Fifteen rounds of mutation on a 78-residue minibinder for an ABC transporter ATPase

The target is the molybdenum ABC transporter ATP-binding protein from Colwelliaceae, and the sequence used may be a single domain of it.
Target sequence: MIKAKFKVAHQTPQSNNFSLDIDISIPSQGITAIFGHSGSGKTTLLRCIAGLEKSVVGHLEVSQQIWQSESFCLKTYKRPIGYVFQEASLFEHLTADENLTFAMKRAEHEVSKAHYEKIVSVLGIQTILTRYPSELSGGERQRVAIARALLVQPKILLMDEPLASLDNARKKEILPYLERLQASFDIPILYVSHSLDEVARLADHVVVLEAGSVKAQGELSKIFSTLEYSSYFEQGTGVIIKGSVVEKDQTWHLMKVSFAGGELWLSDNSEKIGEEVRVRILAKDVSLALSNHSDSSIANRFQGEVVEIAKEEGSPIVLVRLKVGNEYVIARLTGKSLASLGLSEGAHCWAQIKSVAIVH
Starting binder sequence: DKDDLKKKLKKIIKEFLDDDISDEEFEEFIKDILDYLKSGSLKAFKKLDDKFEDVVNVTWLQQVIRQFKKKEKEEDDD

A model of the two together, with the target as the first chain:
């Protein structure tokens, strides 16, 4: 676990006052998302870890080494970190390969040929190594920037909204490469984003920031399914379910995914039978019924038990958390609909989810 | 004002380096960084990279470049 505790008070160009007061624990490998709105302190947190913020009071321990304490602050250039900025900050007068060589020269240990080739292969940049940054797409520039950051042999990889400047087509191109990072490298990755879609697709652990403080932290699936935190996710409230592809329907271009609550039919994709998949079910796409209605266009129907109901004062919206086998789903209803169904904690009902509404 | 940018950049760089760099080396370092930032030339980059390899790293050089570009934009907008 990486322990990071910081207190910061400073002015920004757009705001006269800002404070950061955080105390977090980050897994020593995999992707941890730092989620929040603009101005929540996400970038400031990354800069604190990198040693780029002045007058920071705090404690930072990475790989059982103290990088910052009350009496000590390891300088940025001595911190074994990789840092990927929102806009790829490649050295424009160097080719992609020369950008990578600059990083390799600064690695703590000599970078083996095998390690270099692995990074280039995982990020799919072998064919663009001789190009200058001006000859690369935004997605290609970011993949080179990530490769450069990894070739430093960092103890932690920091990514500051790495997809924010890319259009949707470029995001679709780079996302598979980002998904492969945690499976390919055994280092902690901090992924700063305001996009729930990115967090849901990439992260296993999340830290929710608002107004410079930590509002929630923990395993992504757990935090997303906890109704107490739903206000931070708004229309993106929902659950993340991990499952395996068990069947494909070639006629209708669907696939069946087995999970701890049963089986789901959803749109077919590049995943093969036997592969693990991560699916997202938004609370707004779950309807509830008292009986199993097979005469509708809704193909996914699961009996579940109501385990929690959350109401916001003055809001027409109610969230219902259901246990379905060994999994959970969340439905967003009106209070009127909840009352009409007569549902309370302990009640049984059917969750209904259209195949086309499931995100993967 | 470019003199203000140089002064702020010098302060920023000094805070990120160890205290064991001599005053002469620090002034030469600032000169070489400014030469690179103004020209963007490979020659200026290689000079910086060759002379100060132990202290120039990817993260803080990226940050220095970003801060220099930000200050230039603010002056142009005035």
């Amino acid at each position: 676990m990486i322990k990071a505790k910081f207190k910061v008070a400073h002015q920004t160009p757009q705001s006269n006052n800002f404070s950061l007061d955080i105390d977090i624990s980050i897994p020593s490998q995999g992707i941890t998302a730092i989620f929040g709105h603009s101005g929540s302190g996400k970038t400031t947190l990354l800069r604190c870890i990198a040693g780029l913020e002045k007058s920071v009071v705090g404690h930072l321990e990475v790989s059982q080494q103290i990088w910052q304490s009350e009496s000590f602050c390891l300088k940025t250039y001595k911190r074994p970190i990789g840092y990927v900025f929102q806009e790829a900050s490649l050295f424009e007068h160097l080719t992609a390969d020369e950008n990578l060589t600059f990083a390799m020269k600064r690695a703590e240990h000599e970078v083996s040929k095998a390690h270099y080739e692995k990074i280039v292969s995982v990020l799919g940049i072998q064919t663009i190594l001789t190009r200058y940054p001006s000859e690369l797409s935004g997605g290609e520039r970011q993949r080179v920037a990530i490769a450069r950051a990894l070739l430093v042999q960092p103890k932690i990889l920091l990514m500051d909204e790495p997809l924010a400047s890319l259009d949707n087509a470029r995001k679709k191109e780079i996302l598979p490469y980002l998904e492969r990072l945690q499976a390919s490298f055994d280092i902690p990755i901090l992924y700063v984003s305001h996009s729930l879609d990115e967090v849901a697709r990439l992260a296993d652990h999340v830290v929710v920031l608002e107004a410079g403080s930590v509002k929630a932290q923990g395993e992504l699936s757990k935090i997303f399914s906890t109704l107490e935190y739903s206000s931070y996710f708004e229309q993106g409230t929902g659950v993340i379910i991990k499952g395996s592809v068990v069947e494909k329907d070639q006629t209708w271009h669907l696939m069946k995914v087995s999970f701890a609550g049963g089986e789901l039919w959803l749109s077919d994709n590049s995943e093969k039978i036997g592969e693990e998949v991560r699916v997202r079910i938004l609370a707004k796409d779950v309807s509830l019924a008292l009986s199993n209605h097979s005469d509708s266009s809704i193909a996914n129907r699961f009996q579940g038990e109501v385990v929690e109901i959350a109401k916001e004062e003055g809001s027409p919206i109610v969230l219902v958390r259901l246990k379905v086998g060994n999994e959970y789903v969340i439905a967003r209803l009106t209070g009127k609909s909840l009352a009409s169904l007569g549902l309370s904690e302990g009640a049984h009902c059917w969750a209904q989810i259209k195949s086309v509404a499931i995100v993967h | 004002d470019k003199d203000d940018l140089k002064k702020k950049l010098k302060k920023i760089i000094k805070e990120f380096l160890d205290d064991d760099i001599s005053d002469e080396e620090f002034e030469e370092f600032i000169k070489d960084i400014l030469d690179y930032l103004k020209s963007g030339s490979l020659k200026a980059f290689k000079k910086l990279d060759d002379k100060f390899e132990d202290v120039v790293n990817v993260t803080w050089l990226q940050q220095v470049i970003r801060q220099f570009k930000k200050k230039e934009k603010e002056e142009d907008d005035d």
Every structure and every outcome described here comes from a structure prediction model; nothing has been measured at the bench.

The first round puts methionine in place of Phe16, glycine in place of Trp60 and isoleucine in place of Gln63. In the starting design, the first parent, binder Phe16 lies against target Leu52, Trp60 covers target Tyr77, and Gln63 hydrogen-bonds to target Arg47 while also touching Leu52. Predicted binding is unchanged, so the parent stays. Met16 keeps only a light touch on Leu52 and Tyr77, Gly60 reaches nothing, and Ile63 holds Leu52 without the bond to Arg47. Nothing in these contacts shows whether one mutation offsets another.

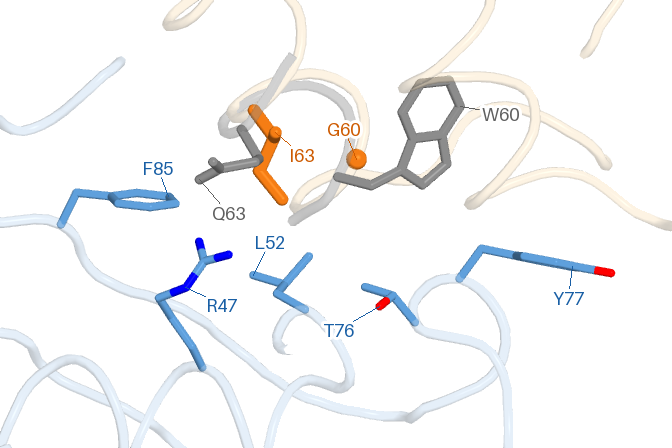
Isoleucine in place of Gln63 and glycine in place of Trp60, near target Arg47, Leu52 and Tyr77, with the old side chains gray, the new ones orange and the target's residues blue. Throughout, dashed lines are the polar contacts of just the one model drawn; the description keeps to bonds found in a majority of the models.

The second round puts valine in place of Ser41, a loop residue that only grazes target His93, and tryptophan in place of Leu61, which sits on helix 4 against target Phe91. By the model, this version is much less likely to bind. It cannot be placed on the target with confidence, so there are no new contacts to read. Tryptophan is probably too large for the space leucine fills, though the change at 41 came with it.

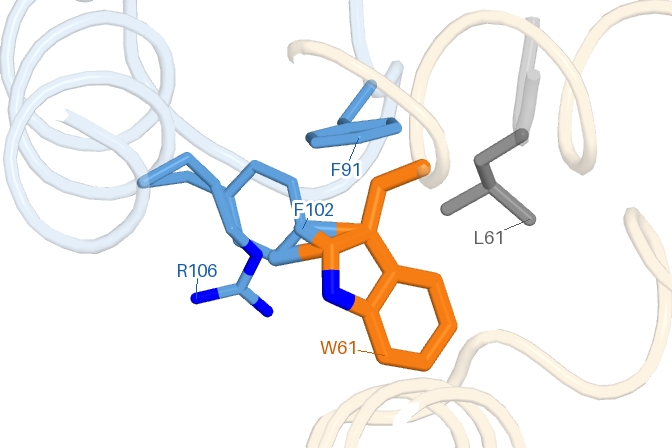
Tryptophan in place of Leu61, near target Phe91, Phe102 and Arg106.

Round three puts leucine in place of Glu15 and phenylalanine in place of Asp49. In the parent, Glu15 forms a salt bridge with target Lys54 and a backbone hydrogen bond to Lys75; Asp49 pairs with target Lys105 and Arg106 and lies against Phe102. Predicted binding is weaker, and again the model settles on no reliable placement. Both mutations remove a negative charge that faces target lysines or arginine, which likely costs something, but the round cannot say which loss matters more.

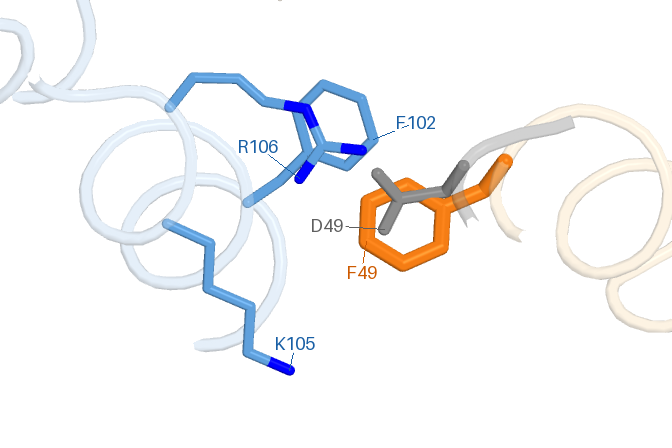
Phenylalanine in place of Asp49, near target Phe102, Lys105 and Arg106.

Round four puts tyrosine in place of Leu17, which lightly touches target Lys75 and Tyr77, and valine in place of Lys70, which has no lasting contact in this parent. Predicted binding is about the same, and the parent is kept. Neither new side chain finds a stable partner. Nearby, Glu15 loses its salt bridge to Lys54 and Gln63 gains contact with Phe85, and the contacts alone do not show why the result holds level.

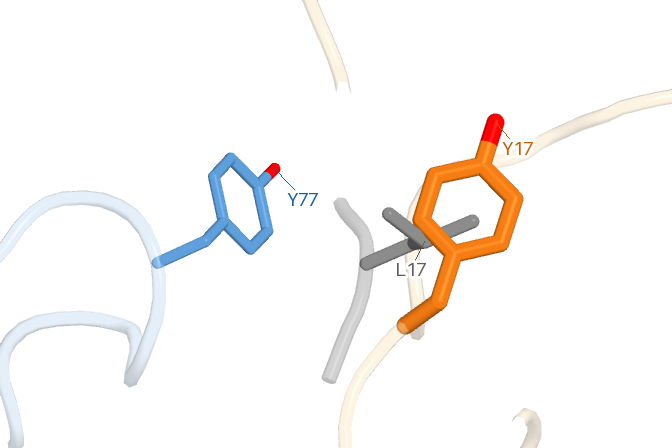
Tyrosine in place of Leu17, near target Tyr77.

Round five returns to two positions from the first round, with lysine in place of both Phe16 and Trp60. The old residues cover target Leu52 and Tyr77 respectively. Predicted binding is sharply reduced, and the binder has no dependable position on the target. The likely reason is that two positive charges replace greasy surface beside a leucine and a tyrosine.

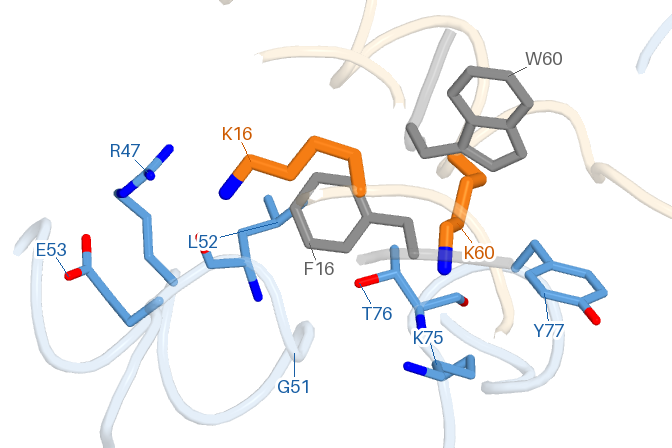
Lysine in place of Phe16 and Trp60, laid onto the earlier design's pose, near target Leu52, Lys75 and Tyr77.

Round six puts isoleucine in place of Trp60 and isoleucine in place of Gln63, leaving Phe16 alone. As before, Trp60 covers target Tyr77, while Gln63 bonds to Arg47 and touches Leu52. Predicted binding is stronger, and both mutations carry forward into a new parent. Ile60 now rests on target Thr76 and Ile63 on Leu52, while the neighboring Leu61 adds contact with Phe102. A compact greasy side chain at 60 may suit this surface better than a charged one, but the two isoleucines are not separated here.

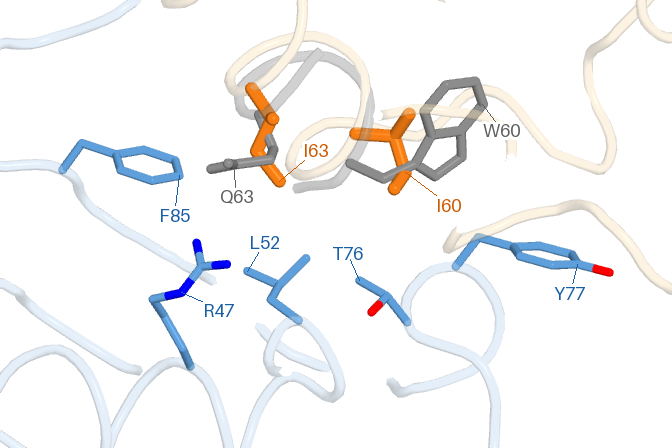
Isoleucine in place of Gln63 and Trp60, near target Arg47, Leu52 and Thr76.

Round seven changes three helix 4 residues: aspartate in place of Thr59, alanine in place of Gln62 and histidine in place of Ile63. Thr59 only brushes target Thr76, Ile81 and Tyr83. Gln62 hydrogen-bonds to Arg148 and to the backbone of Tyr83, and Ile63 lies on Leu52. The design is more likely to bind, by the model, and all three mutations are kept. Asp59 forms a salt bridge with target Arg148 and bonds to the backbone of Tyr83, Ala62 sits on Ser89 and Phe91, and His63 touches Phe85 and bonds to Ser89. The opposite charges at 59 and Arg148 probably help, but the whole binder also shifts, so the gain belongs to the set.

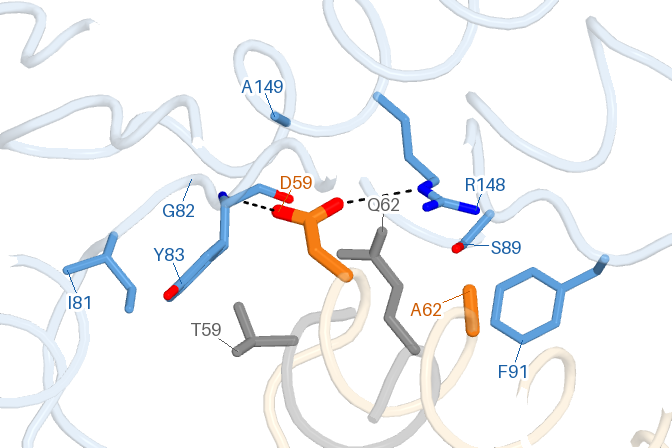
Aspartate in place of Thr59 and alanine in place of Gln62, near target Tyr83, Ser89, Arg148 and Ala149.

Round eight puts tyrosine in place of Asp49 and isoleucine in place of Val58. Asp49 lies on target Phe102 and pairs with Lys105 and Arg106; Val58 touches Phe91, Phe102 and Arg106. Predicted binding is improved, and both mutations join the parent. Tyr49 lies against Phe102 and Arg106, with hydrogen bonds to Arg106 and to the backbone of Phe102, while Ile58 reaches Phe91, Phe102, Ala103 and Arg148. Tyrosine plausibly works here because it offers both an aromatic face and a polar group, whereas the phenylalanine of round three offered only the first.

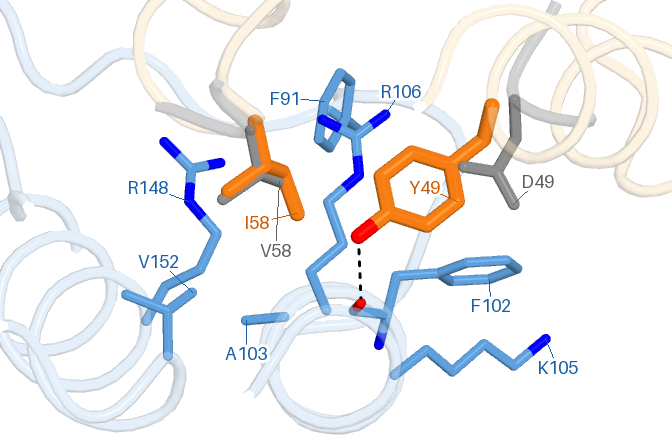
Isoleucine in place of Val58 and tyrosine in place of Asp49, near target Phe91, Phe102, Ala103 and Arg106.

Round nine puts methionine in place of Gly40, a loop residue that just grazes target His93, and valine in place of Ile65, which rests on target Phe91. Predicted binding is weaker, and the parent stands. Met40 does gain contact with His93, but Tyr36 loses its own hold on that histidine, and Val65 no longer reaches Phe91. The shorter side chain at 65 may be part of the cost.

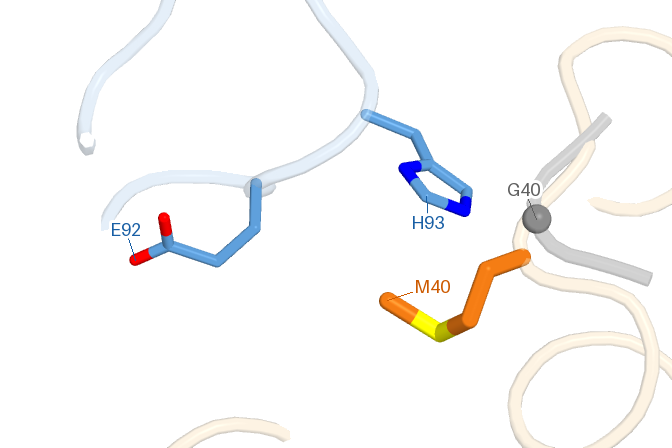
Methionine in place of Gly40, near target Glu92 and His93.

Round ten puts valine in place of Glu15, whose backbone now bonds to target Arg47, and phenylalanine in place of Leu17, which barely meets Lys54. The pair is less likely to bind, by the model. Val15 keeps the backbone bond, and Phe17 gains one to Lys54 through its own backbone. Away from the mutations, Tyr49 loses some of its hydrogen bonds. The local contacts do not explain the drop.

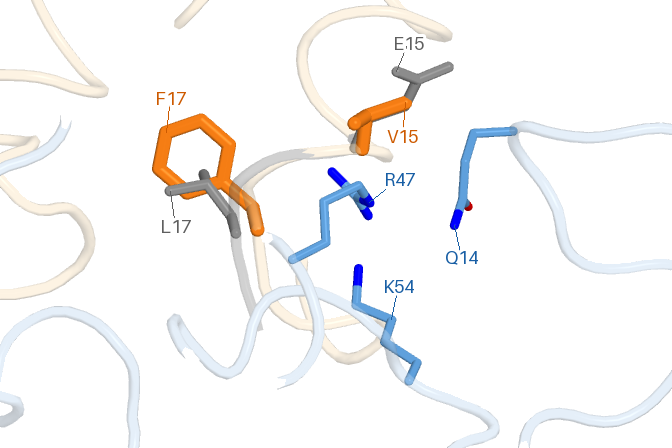
Valine in place of Glu15 and phenylalanine in place of Leu17, near target Arg47 and Lys54.

Round eleven puts methionine in place of Gly40, threonine in place of Ser41 and leucine in place of Arg66. Gly40 grazes His93 and Ser41 has no lasting contact, but Arg66 forms salt bridges with target Glu87 and Glu92 and lies on Ser89, despite target Arg141 close by. Predicted binding is reduced, and the parent is retained. Leu66 keeps only Ser89. Losing a positive charge opposite two glutamates is a likely contributor, with the two loop mutations also in play.

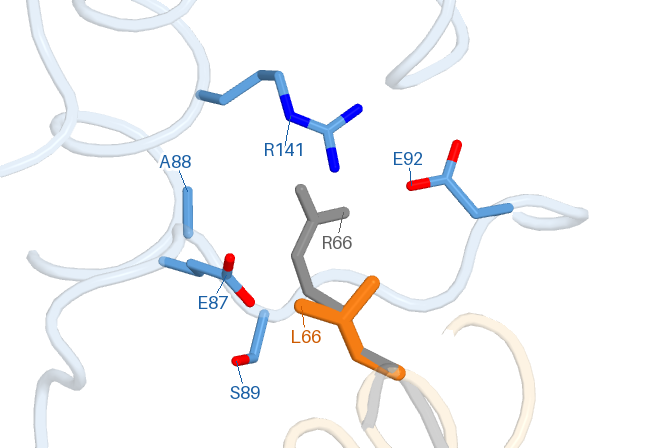
Leucine in place of Arg66, near target Glu87, Ser89, Glu92 and Arg141.

Round twelve puts leucine in place of Lys14, lysine in place of Glu53 and leucine in place of Asp59. Lys14 barely meets target Lys54, Glu53 lies on Arg106, and Asp59 holds Arg148 and the Tyr83 backbone. Predicted binding is far weaker. Leu59 finds greasy contact with Ala149 and Val152, among others, but cannot pair with Arg148's charge, and Lys53 brings a positive charge near Arg106. Either could plausibly hurt, and the round does not divide the blame.

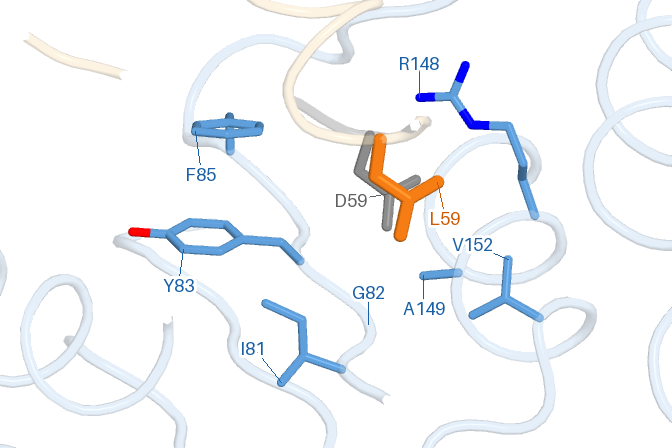
Leucine in place of Asp59, near target Tyr83, Arg148, Ala149 and Val152.

Round thirteen puts asparagine in place of Glu15, which bonds to Arg47 through its backbone, and leucine in place of Phe45, which nestles against target Phe91, Leu94 and Phe102. Predicted binding holds level, and the parent does not change. Asn15 keeps the backbone bond and Leu45 touches the same three residues, so another greasy side chain seems able to serve at 45. Tyr49 loses its hydrogen bonds here without a predicted penalty overall.

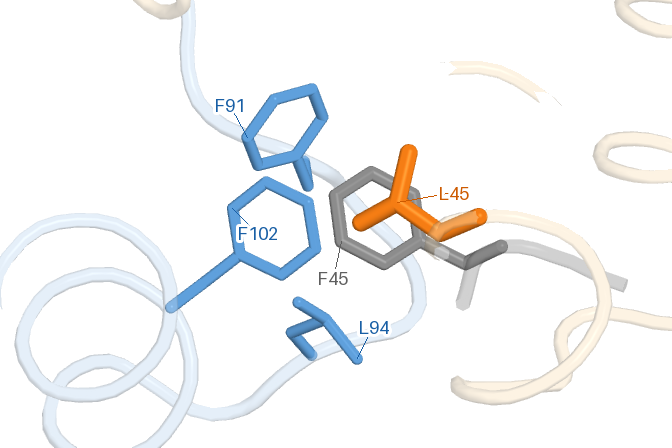
Leucine in place of Phe45, near target Phe91, Leu94 and Phe102.

Round fourteen puts threonine in place of Asp18, which lies on target Lys75, and phenylalanine in place of Tyr36, which both touches and hydrogen-bonds to His93. By the model, binding is less likely. Thr18 still meets Lys75 and Phe36 still covers His93, but the hydrogen bond is gone because phenylalanine has no hydroxyl. That loss may matter, as may the missing negative charge near Lys75.

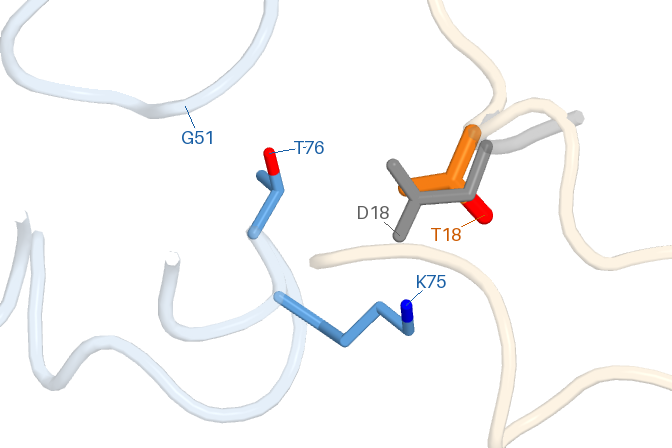
Threonine in place of Asp18, near target Gly51, Lys75 and Thr76.

Round fifteen puts leucine in place of Gly40, valine in place of Ile58 and tyrosine in place of Arg66. Gly40 grazes His93, Ile58 fills in against Phe91, Phe102, Ala103 and Arg148, and Arg66 pairs with Glu87 and Glu92. Predicted binding is much weaker. Leu40 reaches nothing steady, Val58 keeps most of its greasy contacts, and Tyr66 still lies on Glu87 and Ser89 but without the salt bridges. The lost charge at 66 is a reasonable suspect, not an isolated cause.

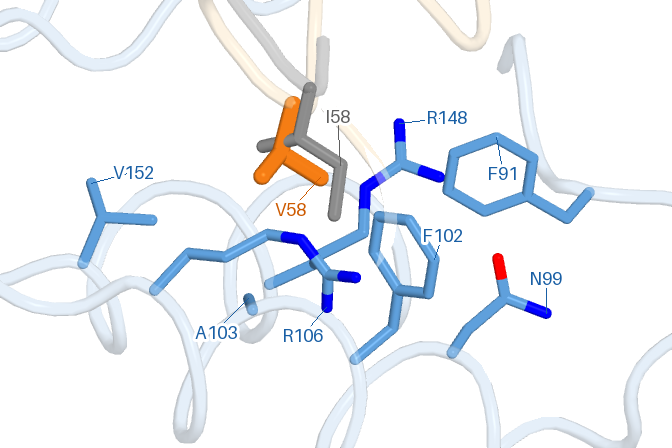
Valine in place of Ile58, near target Phe91, Phe102, Ala103 and Arg148.

The best design is therefore the parent from round eight, carrying Tyr49, Ile58, Asp59, Ile60, Ala62 and His63. Its predicted binding is far stronger than that of the starting design, and the model places it with confidence.
Final binder sequence: DKDDLKKKLKKIIKEFLDDDISDEEFEEFIKDILDYLKSGSLKAFKKLYDKFEDVVNIDILAHVIRQFKKKEKEEDDD

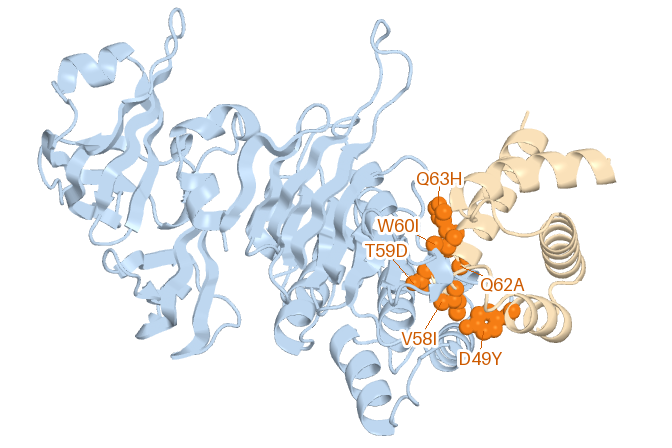
The whole final complex, with the target pale blue, the binder pale orange and the side chains that differ from the start shown as orange spheres.

For this target, the predictions favor a binder whose helix 4 carries much of the interface. Positions 58, 61 and 65 want greasy side chains of moderate size against target Phe91, with 58 also reaching Phe102; tryptophan at 61 and valine at 65 each appear in weaker sets. Position 59 wants a negative charge for Arg148, and position 66 a positive one for Glu87 and Glu92, since both replacements tried at 66 came in weaker combinations. At 60, isoleucine sits in the improved set, glycine in a neutral one and lysine in a very poor one, so added charge is the thing to avoid there. On helix 3, position 49 favors tyrosine, which joins aromatic and polar contact at Phe102 and Arg106, while 45 accepts phenylalanine or leucine. Tyrosine at 36 is worth keeping for His93. Gly40 is best left alone, as larger residues there appear only in weaker sets. Most of these mutations were tried in company, so each lesson is a lead to test singly.